# Mutating a minibinder against L-2-amino-thiazoline-4-carboxylic acid hydrolase

The target was L-2-amino-thiazoline-4-carboxylic acid hydrolase from Lachnospiraceae.

Target sequence: MSEERMGNERETQINRNAIGHRAAWMGLIYEEAVKAGMDIEDVMRKAIAKRGEKDGEKFRARCEDTSDLSSFREVFLDDLGMSTFDMEVDECTADDLKIQFHYCPLLAAWKDLGMDDGQCAKLCDIAMDGDRNIASAMGLKFDLNGAIAEGCATCRLHFHK

Starting minibinder: GITRESIKNLLEKVYEESGDEELYEQFMEIYELAYEEAEEEGEAEEAPEETLIVLIFSIADPYGFDDDLFEAYEEYEEDNN

Computed backbone of the complex, before any changes:
Amino acid sequence: MSEERMGNERETQINRNAIGHRAAWMGLIYEEAVKAGMDIEDVMRKAIAKRGEKDGEKFRARCEDTSDLSSFREVFLDDLGMSTFDMEVDECTADDLKIQFHYCPLLAAWKDLGMDDGQCAKLCDIAMDGDRNIASAMGLKFDLNGAIAEGCATCRLHFHK
Amino acid sequence: GITRESIKNLLEKVYEESGDEELYEQFMEIYELAYEEAEEEGEAEEAPEETLIVLIFSIADPYGFDDDLFEAYEEYEEDNN
Repeated sequence: MSEERMGNERETQINRNAIGHRAAWMGLIYEEAVKAGMDIEDVMRKAIAKRGEKDGEKFRARCEDTSDLSSFREVFLDDLGMSTFDMEVDECTADDLKIQFHYCPLLAAWKDLGMDDGQCAKLCDIAMDGDRNIASAMGLKFDLNGAIAEGCATCRLHFHK
Repeated sequence: GITRESIKNLLEKVYEESGDEELYEQFMEIYELAYEEAEEEGEAEEAPEETLIVLIFSIADPYGFDDDLFEAYEEYEEDNN
């Protein structure tokens, strides 16, 4: 039990590092593009929206019952993803899925780059276009009711009909 | 604006700041493939912006669903065929 738990902690850290590594590149691209006068936000939102759409289509295809958000939860959240973001599921019914993220490896990477609070909040909102488009592909609405990057204790995600 | 040259300069600066040679080389390979594909499809005027979108798509995986940047690129290109 100890060895299995320690193995899971290692997998979590490896996944956090991988996500953070890619997020650091997103942060650097953002900073350098802004300095160069590029409209990088529009480009990032288009790319991330496309990512979310494709991920959502995959999730929809895997759902046993697309009218039941517990089915969506089963395909969207796995043990590694939940441990990576330190997720807590507050509600999961046929109509509502509410999740809190207690840790964000993307935000951690941007903070490590020395990005200011405004930039971190902007990048966090851009990244949430992924979730917004996962929801759209599932025929769901999405609310972000708080984010760590905005000074909240957790990110609060709500997928619903 | 967004041009082939400005994207290349951007990626070189990001490489200088990160020191990540492996990711930089993968990114440059995807960049060249994406730009060549856009030109072959007769989309040359939009090719620079589209190439940057593809590059960001390949790393914009906040949940870590994909393990491989080239698989992400291939998935993107399937929709554009």

Every structure and outcome described here came from computational prediction, and none was measured in a laboratory.

## 1. L52V and D61E

The binder mutations L52V and D61E brought a large predicted loss. L52, in helix 3, had rested against target V43, while the loop residue D61 had formed a salt bridge with target R22. Valine shortened one side chain and glutamate lengthened the other, but the mutant could not be placed reliably, leaving the cause unresolved.

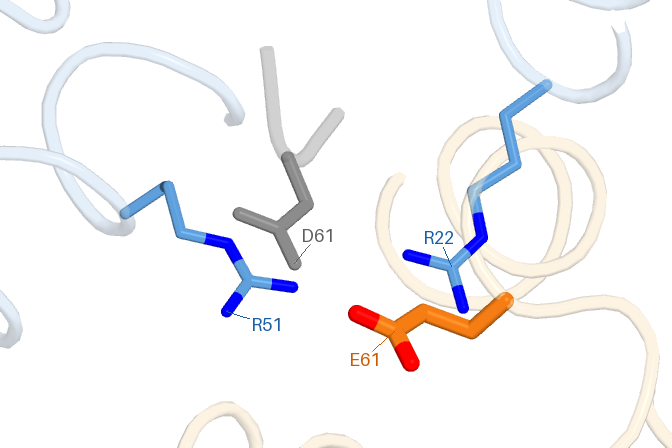
D61E laid onto the earlier pose near target R22 and R51, with the old side chain gray, the new one orange and target residues blue. In every panel, a dashed line is a polar contact in that particular model; the description keeps to bonds found in a majority of the models.

## 2. V14T and D68S

With V14T and D68S, computed binding was essentially unchanged. In helix 1, threonine kept valine's contacts with target W25 and L28, though not I29. Their similar branched shapes may explain the tolerance. Loop position 68 only grazed target R22 before and after, and the starting design remained the running best.

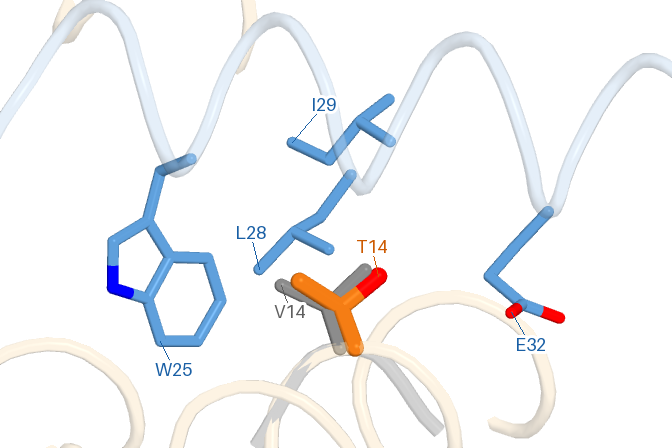
V14T beside target W25, L28, I29 and E32.

## 3. L10Y and F57S

Computed binding went down sharply with L10Y and F57S. L10, in helix 1, had nestled among target I29, E32, A33 and M38, and F57, in helix 3, had lain along target K50, R51 and K54. No dependable complex emerged. Tyrosine may have crowded the first site, or serine left the second uncovered.

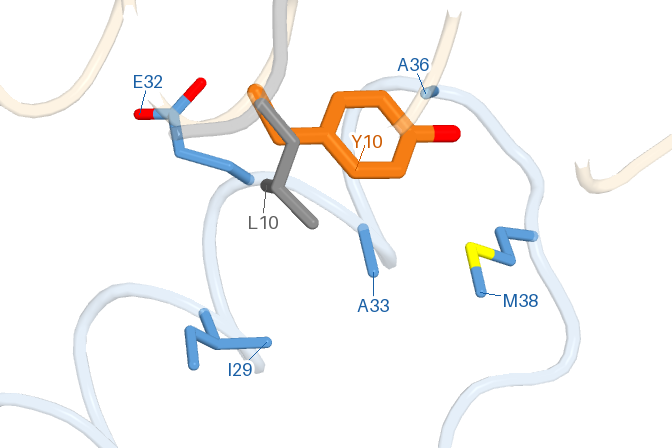
L10Y among target I29, E32, A33, A36 and M38.

## 4. V14T, E17R and D66Y

Combining V14T, E17R and D66Y gave a predicted gain. The binder's E17, in helix 1, had sat near the like-charged target E32. Arginine made salt bridges with target E31 and E32 and kept the contact with L28, although it lay near the positive K35. T14 retained all of valine's partners.

In the loop, Y66 exchanged a salt bridge with target R51 and a backbone hydrogen bond to R22 for packing against R51 and a hydrogen bond to K58. Turning repulsion into attraction at position 17 was a plausible source of the gain, but it was not isolated. This mutant became the running best, carrying all three mutations forward.

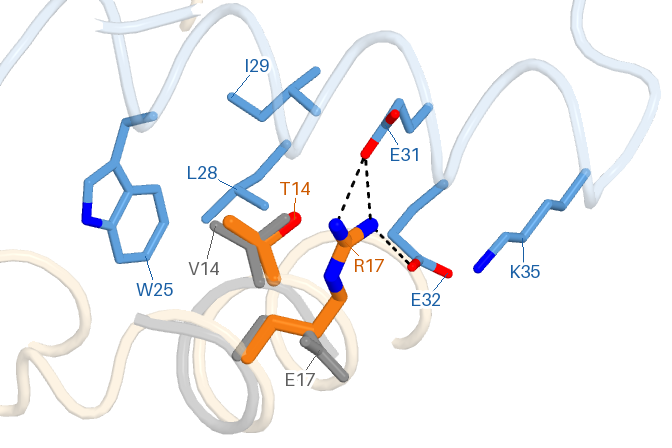
V14T and E17R facing target W25, L28, I29, E31, E32 and K35.

## 5. F27V and P62I

F27V with P62I left computed binding about level. In helix 2, the smaller valine still touched target W25 but no longer reached I29. In the loop, isoleucine added target I19 and F85 to proline's contact with L106. These hydrophobic changes may have offset each other, and neither was kept.

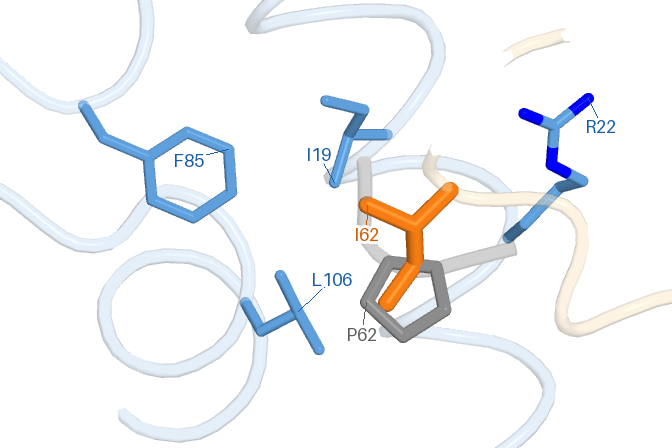
P62I near target I19, R22, F85 and L106.

## 6. R17K and D61L

A large predicted loss followed R17K and D61L. Lysine preserved the positive charge facing target E31 and E32, whereas leucine could not replace the binder's salt bridge from D61 to target R22. That made position 61 the likelier culprit, although the model was too uncertain to show new contacts.

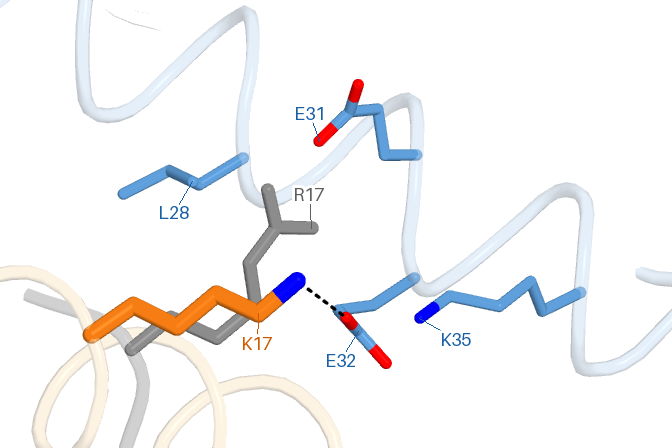
R17K beside target L28, E31, E32 and K35.

## 7. R17N and D61E

Pairing R17N with D61E also sent computed binding far down. Asparagine removed the charge that had paired with target E31 and E32, and no trustworthy binding mode was found. Glutamate at binder position 61 had now appeared in two large losses, suggesting that negative charge without the right length might not suffice.

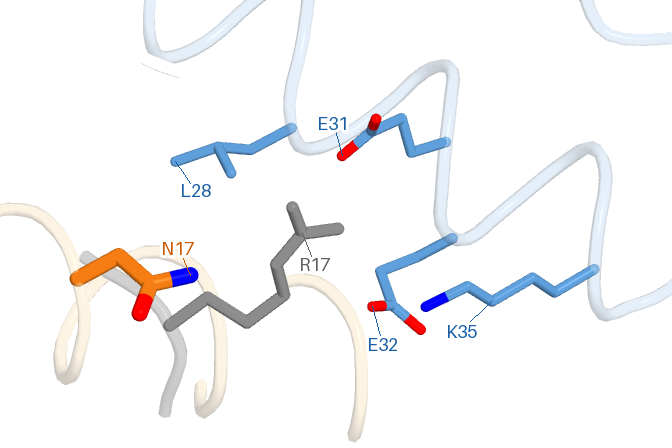
R17N beside target L28, E31, E32 and K35.

## 8. L10F and D79R

The mutant carrying L10F and D79R showed a steep predicted loss. D79, in helix 4, had formed salt bridges with target K50 and K54, which would tend to repel arginine. Phenylalanine added bulk where leucine had fitted between target I29 and M38. Without a reliable complex, the two effects could not be separated.

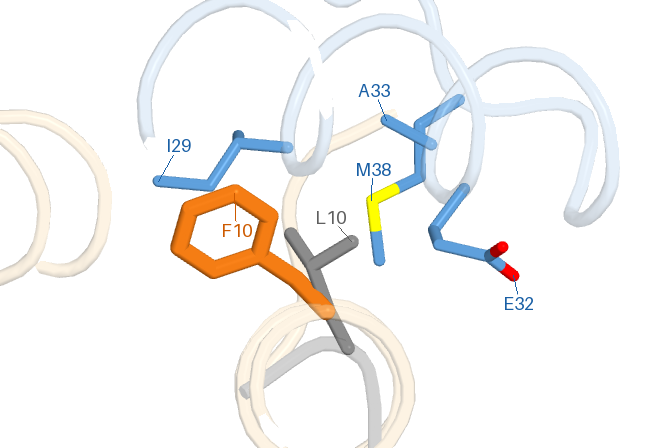
L10F laid onto the earlier pose among target I29, E32, A33 and M38.

## 9. D20E and I59V

Computed binding went down heavily with D20E and I59V. The loop residue D20 had hydrogen-bonded to target H21 and touched W25, while I59, in helix 3, had leaned on target W25 and M26. Both mutations were conservative, yet the binder's position became uncertain. The earlier contacts did not explain so large an effect.

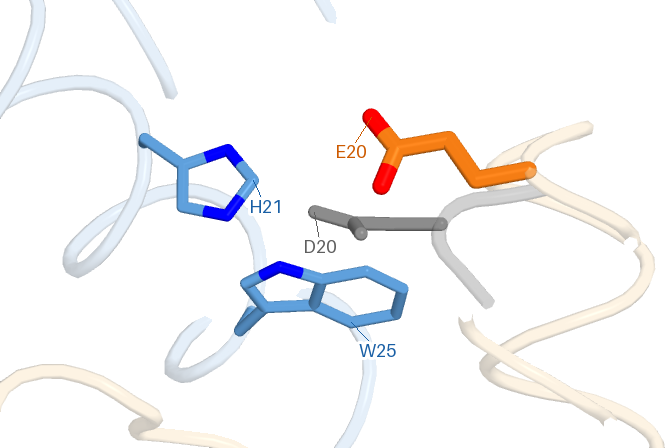
D20E near target H21 and W25.

## 10. R17S and G64I

R17S and G64I produced a large predicted loss. Serine still touched target L28 but gave up the salt bridges with E31 and E32. G64 had only brushed target I19 and R22, and isoleucine found no lasting partner. Nearby, the binder's D61 switched its salt bridge from target R22 to R51. Replacing the flexible glycine may have distorted the loop, compounding the lost charge pairing.

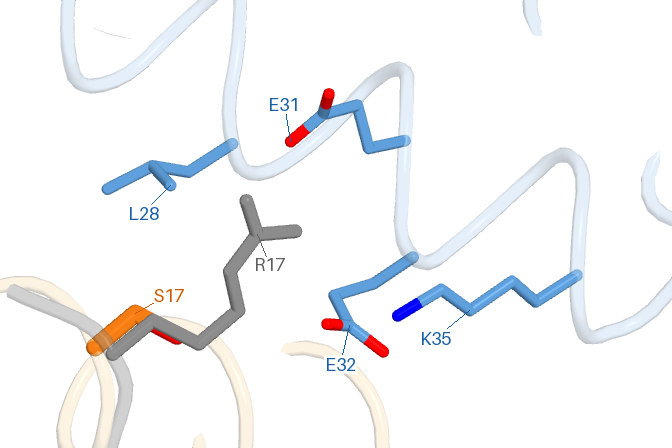
R17S beside target L28, E31, E32 and K35.

## 11. L10F and Y76H

For L10F with Y76H, computed binding went down a long way. Histidine offered a smaller ring where Y76, in helix 4, had rested on target K50, but no credible complex was available to inspect. Every mutant with an aromatic residue at binder position 10 had now fared badly, consistent with limited room near target A33.

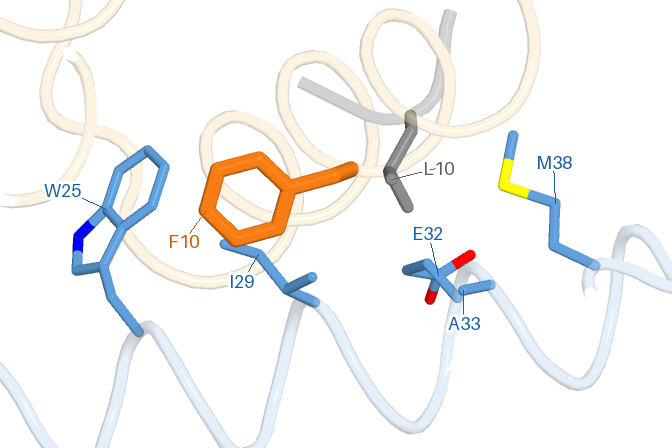
L10F laid onto the earlier pose near target W25, I29, E32, A33 and M38.

## 12. Y15F and Y76E

Y15F and Y76E made little difference to computed binding. Position 15, in helix 1, stayed at the fringe of target W25. E76 traded tyrosine's contact with target K50 for a salt bridge with K54, while the binder's D79 lost its bridge to K50. The running best stood, but the tolerance at position 76 cast further suspicion on L10F in the preceding mutant.

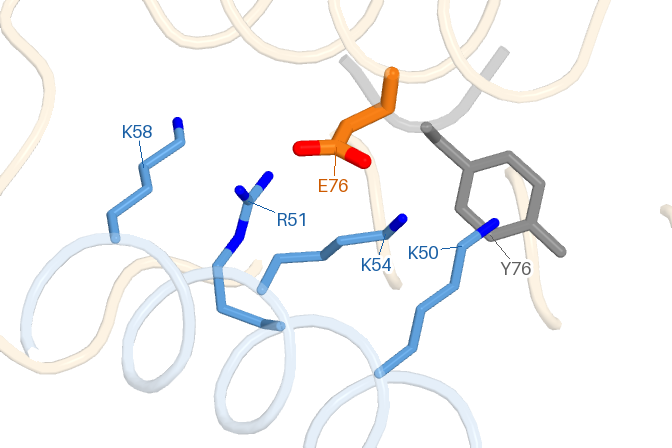
Y76E near target K50, R51, K54 and K58.

## 13. F57E and D61R

The combination of F57E and D61R gave a predicted loss. E57 formed salt bridges with target K50 and R51 but lost the ring's contact with K54. R61 gave up the bridge to target R22 and brought positive charge close to R51. The binder's F65 also slipped off target D55 and F59. The new salt bridges apparently could not offset these costs.

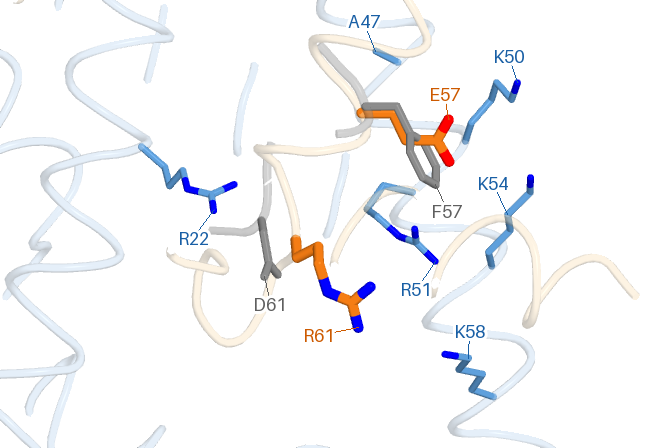
F57E and D61R among target R22, A47, K50, R51, K54 and K58.

## 14. K13R, I53L and I59Q

Computed binding went down steeply with K13R, I53L and I59Q. In helix 1, R13 added a salt bridge to lysine's existing contact with target E32. In helix 3, L53 kept target A47 but shifted from K46 to V43. The polar Q59 lost isoleucine's packing against target W25 and M26, only skimming R22 and M26. Poorer hydrophobic packing along this helix plausibly outweighed the added bridge.

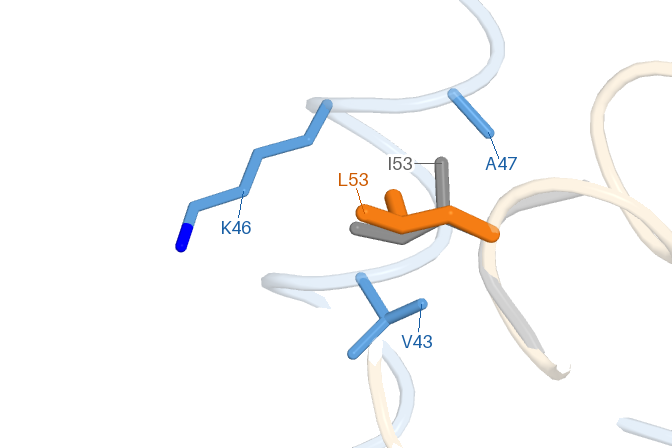
I53L against target V43, K46 and A47.

## 15. R17K and E75N

R17K with E75N was neutral for computed binding and was not carried forward. Lysine kept the salt bridge with target E32, though not E31. In helix 4, N75 replaced glutamate's contact with target K54 and bridge to K58 with hydrogen bonds to R51 and K58. The tolerance of lysine here pointed toward D61L as the problem in mutant 6.

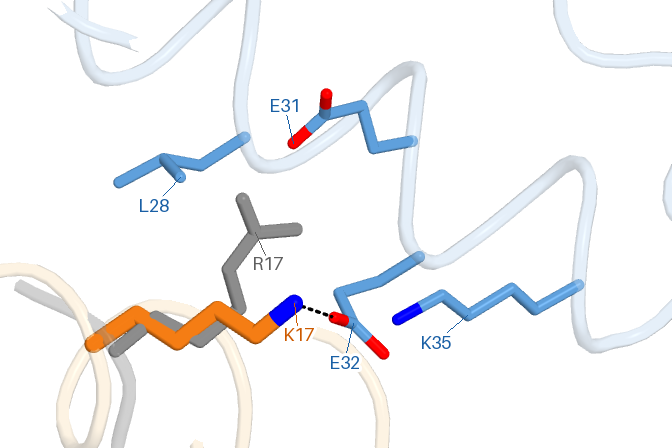
R17K beside target L28, E31, E32 and K35.

## 16. F57Y and F65Y

Computed binding went up with F57Y and F65Y. Y57 stayed against target K50 and R51 but lost the contact with K54 and the backbone hydrogen bond to R51. In the loop, Y65 kept phenylalanine's contacts with target D55 and F59. Elsewhere, the binder's I53 reached target K50 and its A60 reached target M26.

Tyrosine's hydroxyl may suit these partly charged surroundings, but neither residue gained a hydrogen bond to the target, so the contacts offered no firm explanation. Both mutations were kept in the new running best.

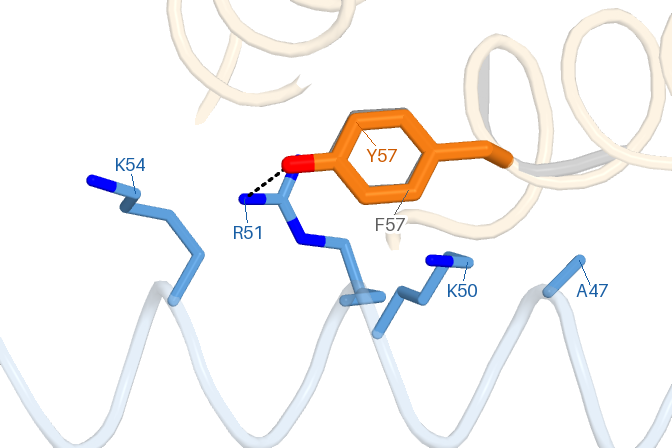
F57Y beside target A47, K50, R51 and K54.

## 17. D20N and D61R

D20N and D61R led to a large predicted loss. N20 lost aspartate's contact with target W25, and R61 paired with target D78 instead of R22. The whole binder shifted, losing contacts with target M26, I29 and E32. Reversing the charge at position 61 may have displaced it, although D20N could have contributed.

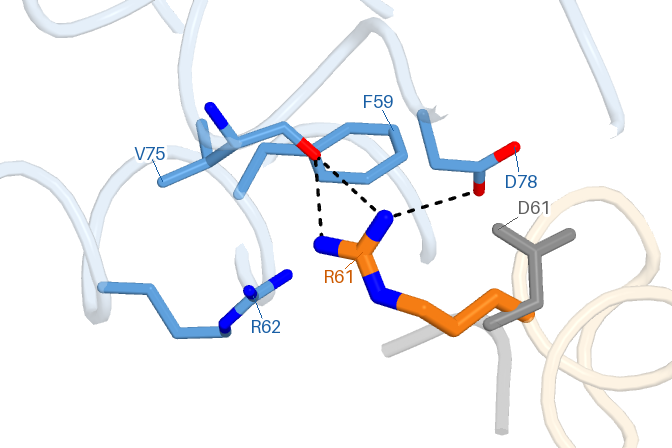
D61R, with the old binder laid onto the new pose, near target F59, R62, V75 and D78.

## What the target wanted from a binder

The best design overall was mutant 16, which carried V14T, E17R, F57Y, F65Y and D66Y and improved on the starting design in computed binding.

Final sequence: GITRESIKNLLEKTYERSGDEELYEQFMEIYELAYEEAEEEGEAEEAPEETLIVLIYSIADPYGYYDDLFEAYEEYEEDNN

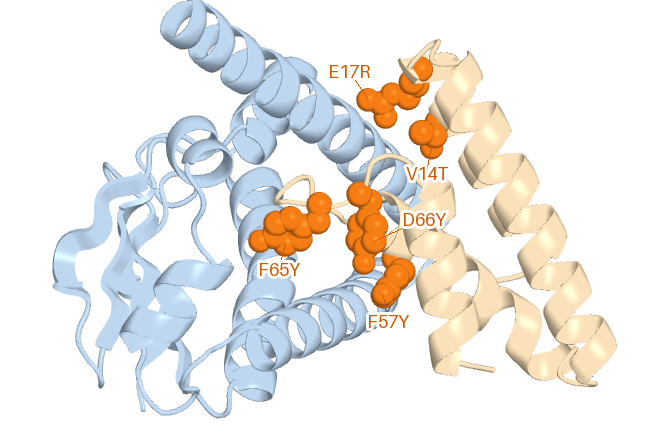
The final complex, with the target pale blue, the binder pale orange and the side chains that differ from the start as orange spheres.

The predictions favored aliphatic side chains at binder positions 10, 53 and 59, with leucine and the two isoleucines retained, and valine or threonine at 14 against target W25 and L28. They favored arginine or lysine at binder position 17, opposite target E31 and E32, and aspartate at 61, opposite target R22. Aromatic rings suited binder positions 57, 65 and 66, along the target surface from K50 to F59. The binder's Y63 contacted target F76, F85, F101 and D131 in the final model but was never varied.

The predictions disfavored aromatic bulk at binder position 10, short neutral residues at 17, loss of the ring at 57 and every replacement tried for D20, I59, D61 and G64. Because mutations always came in combination, each preference remained an inference, best supported at positions 10 and 61, where losses recurred with different partners.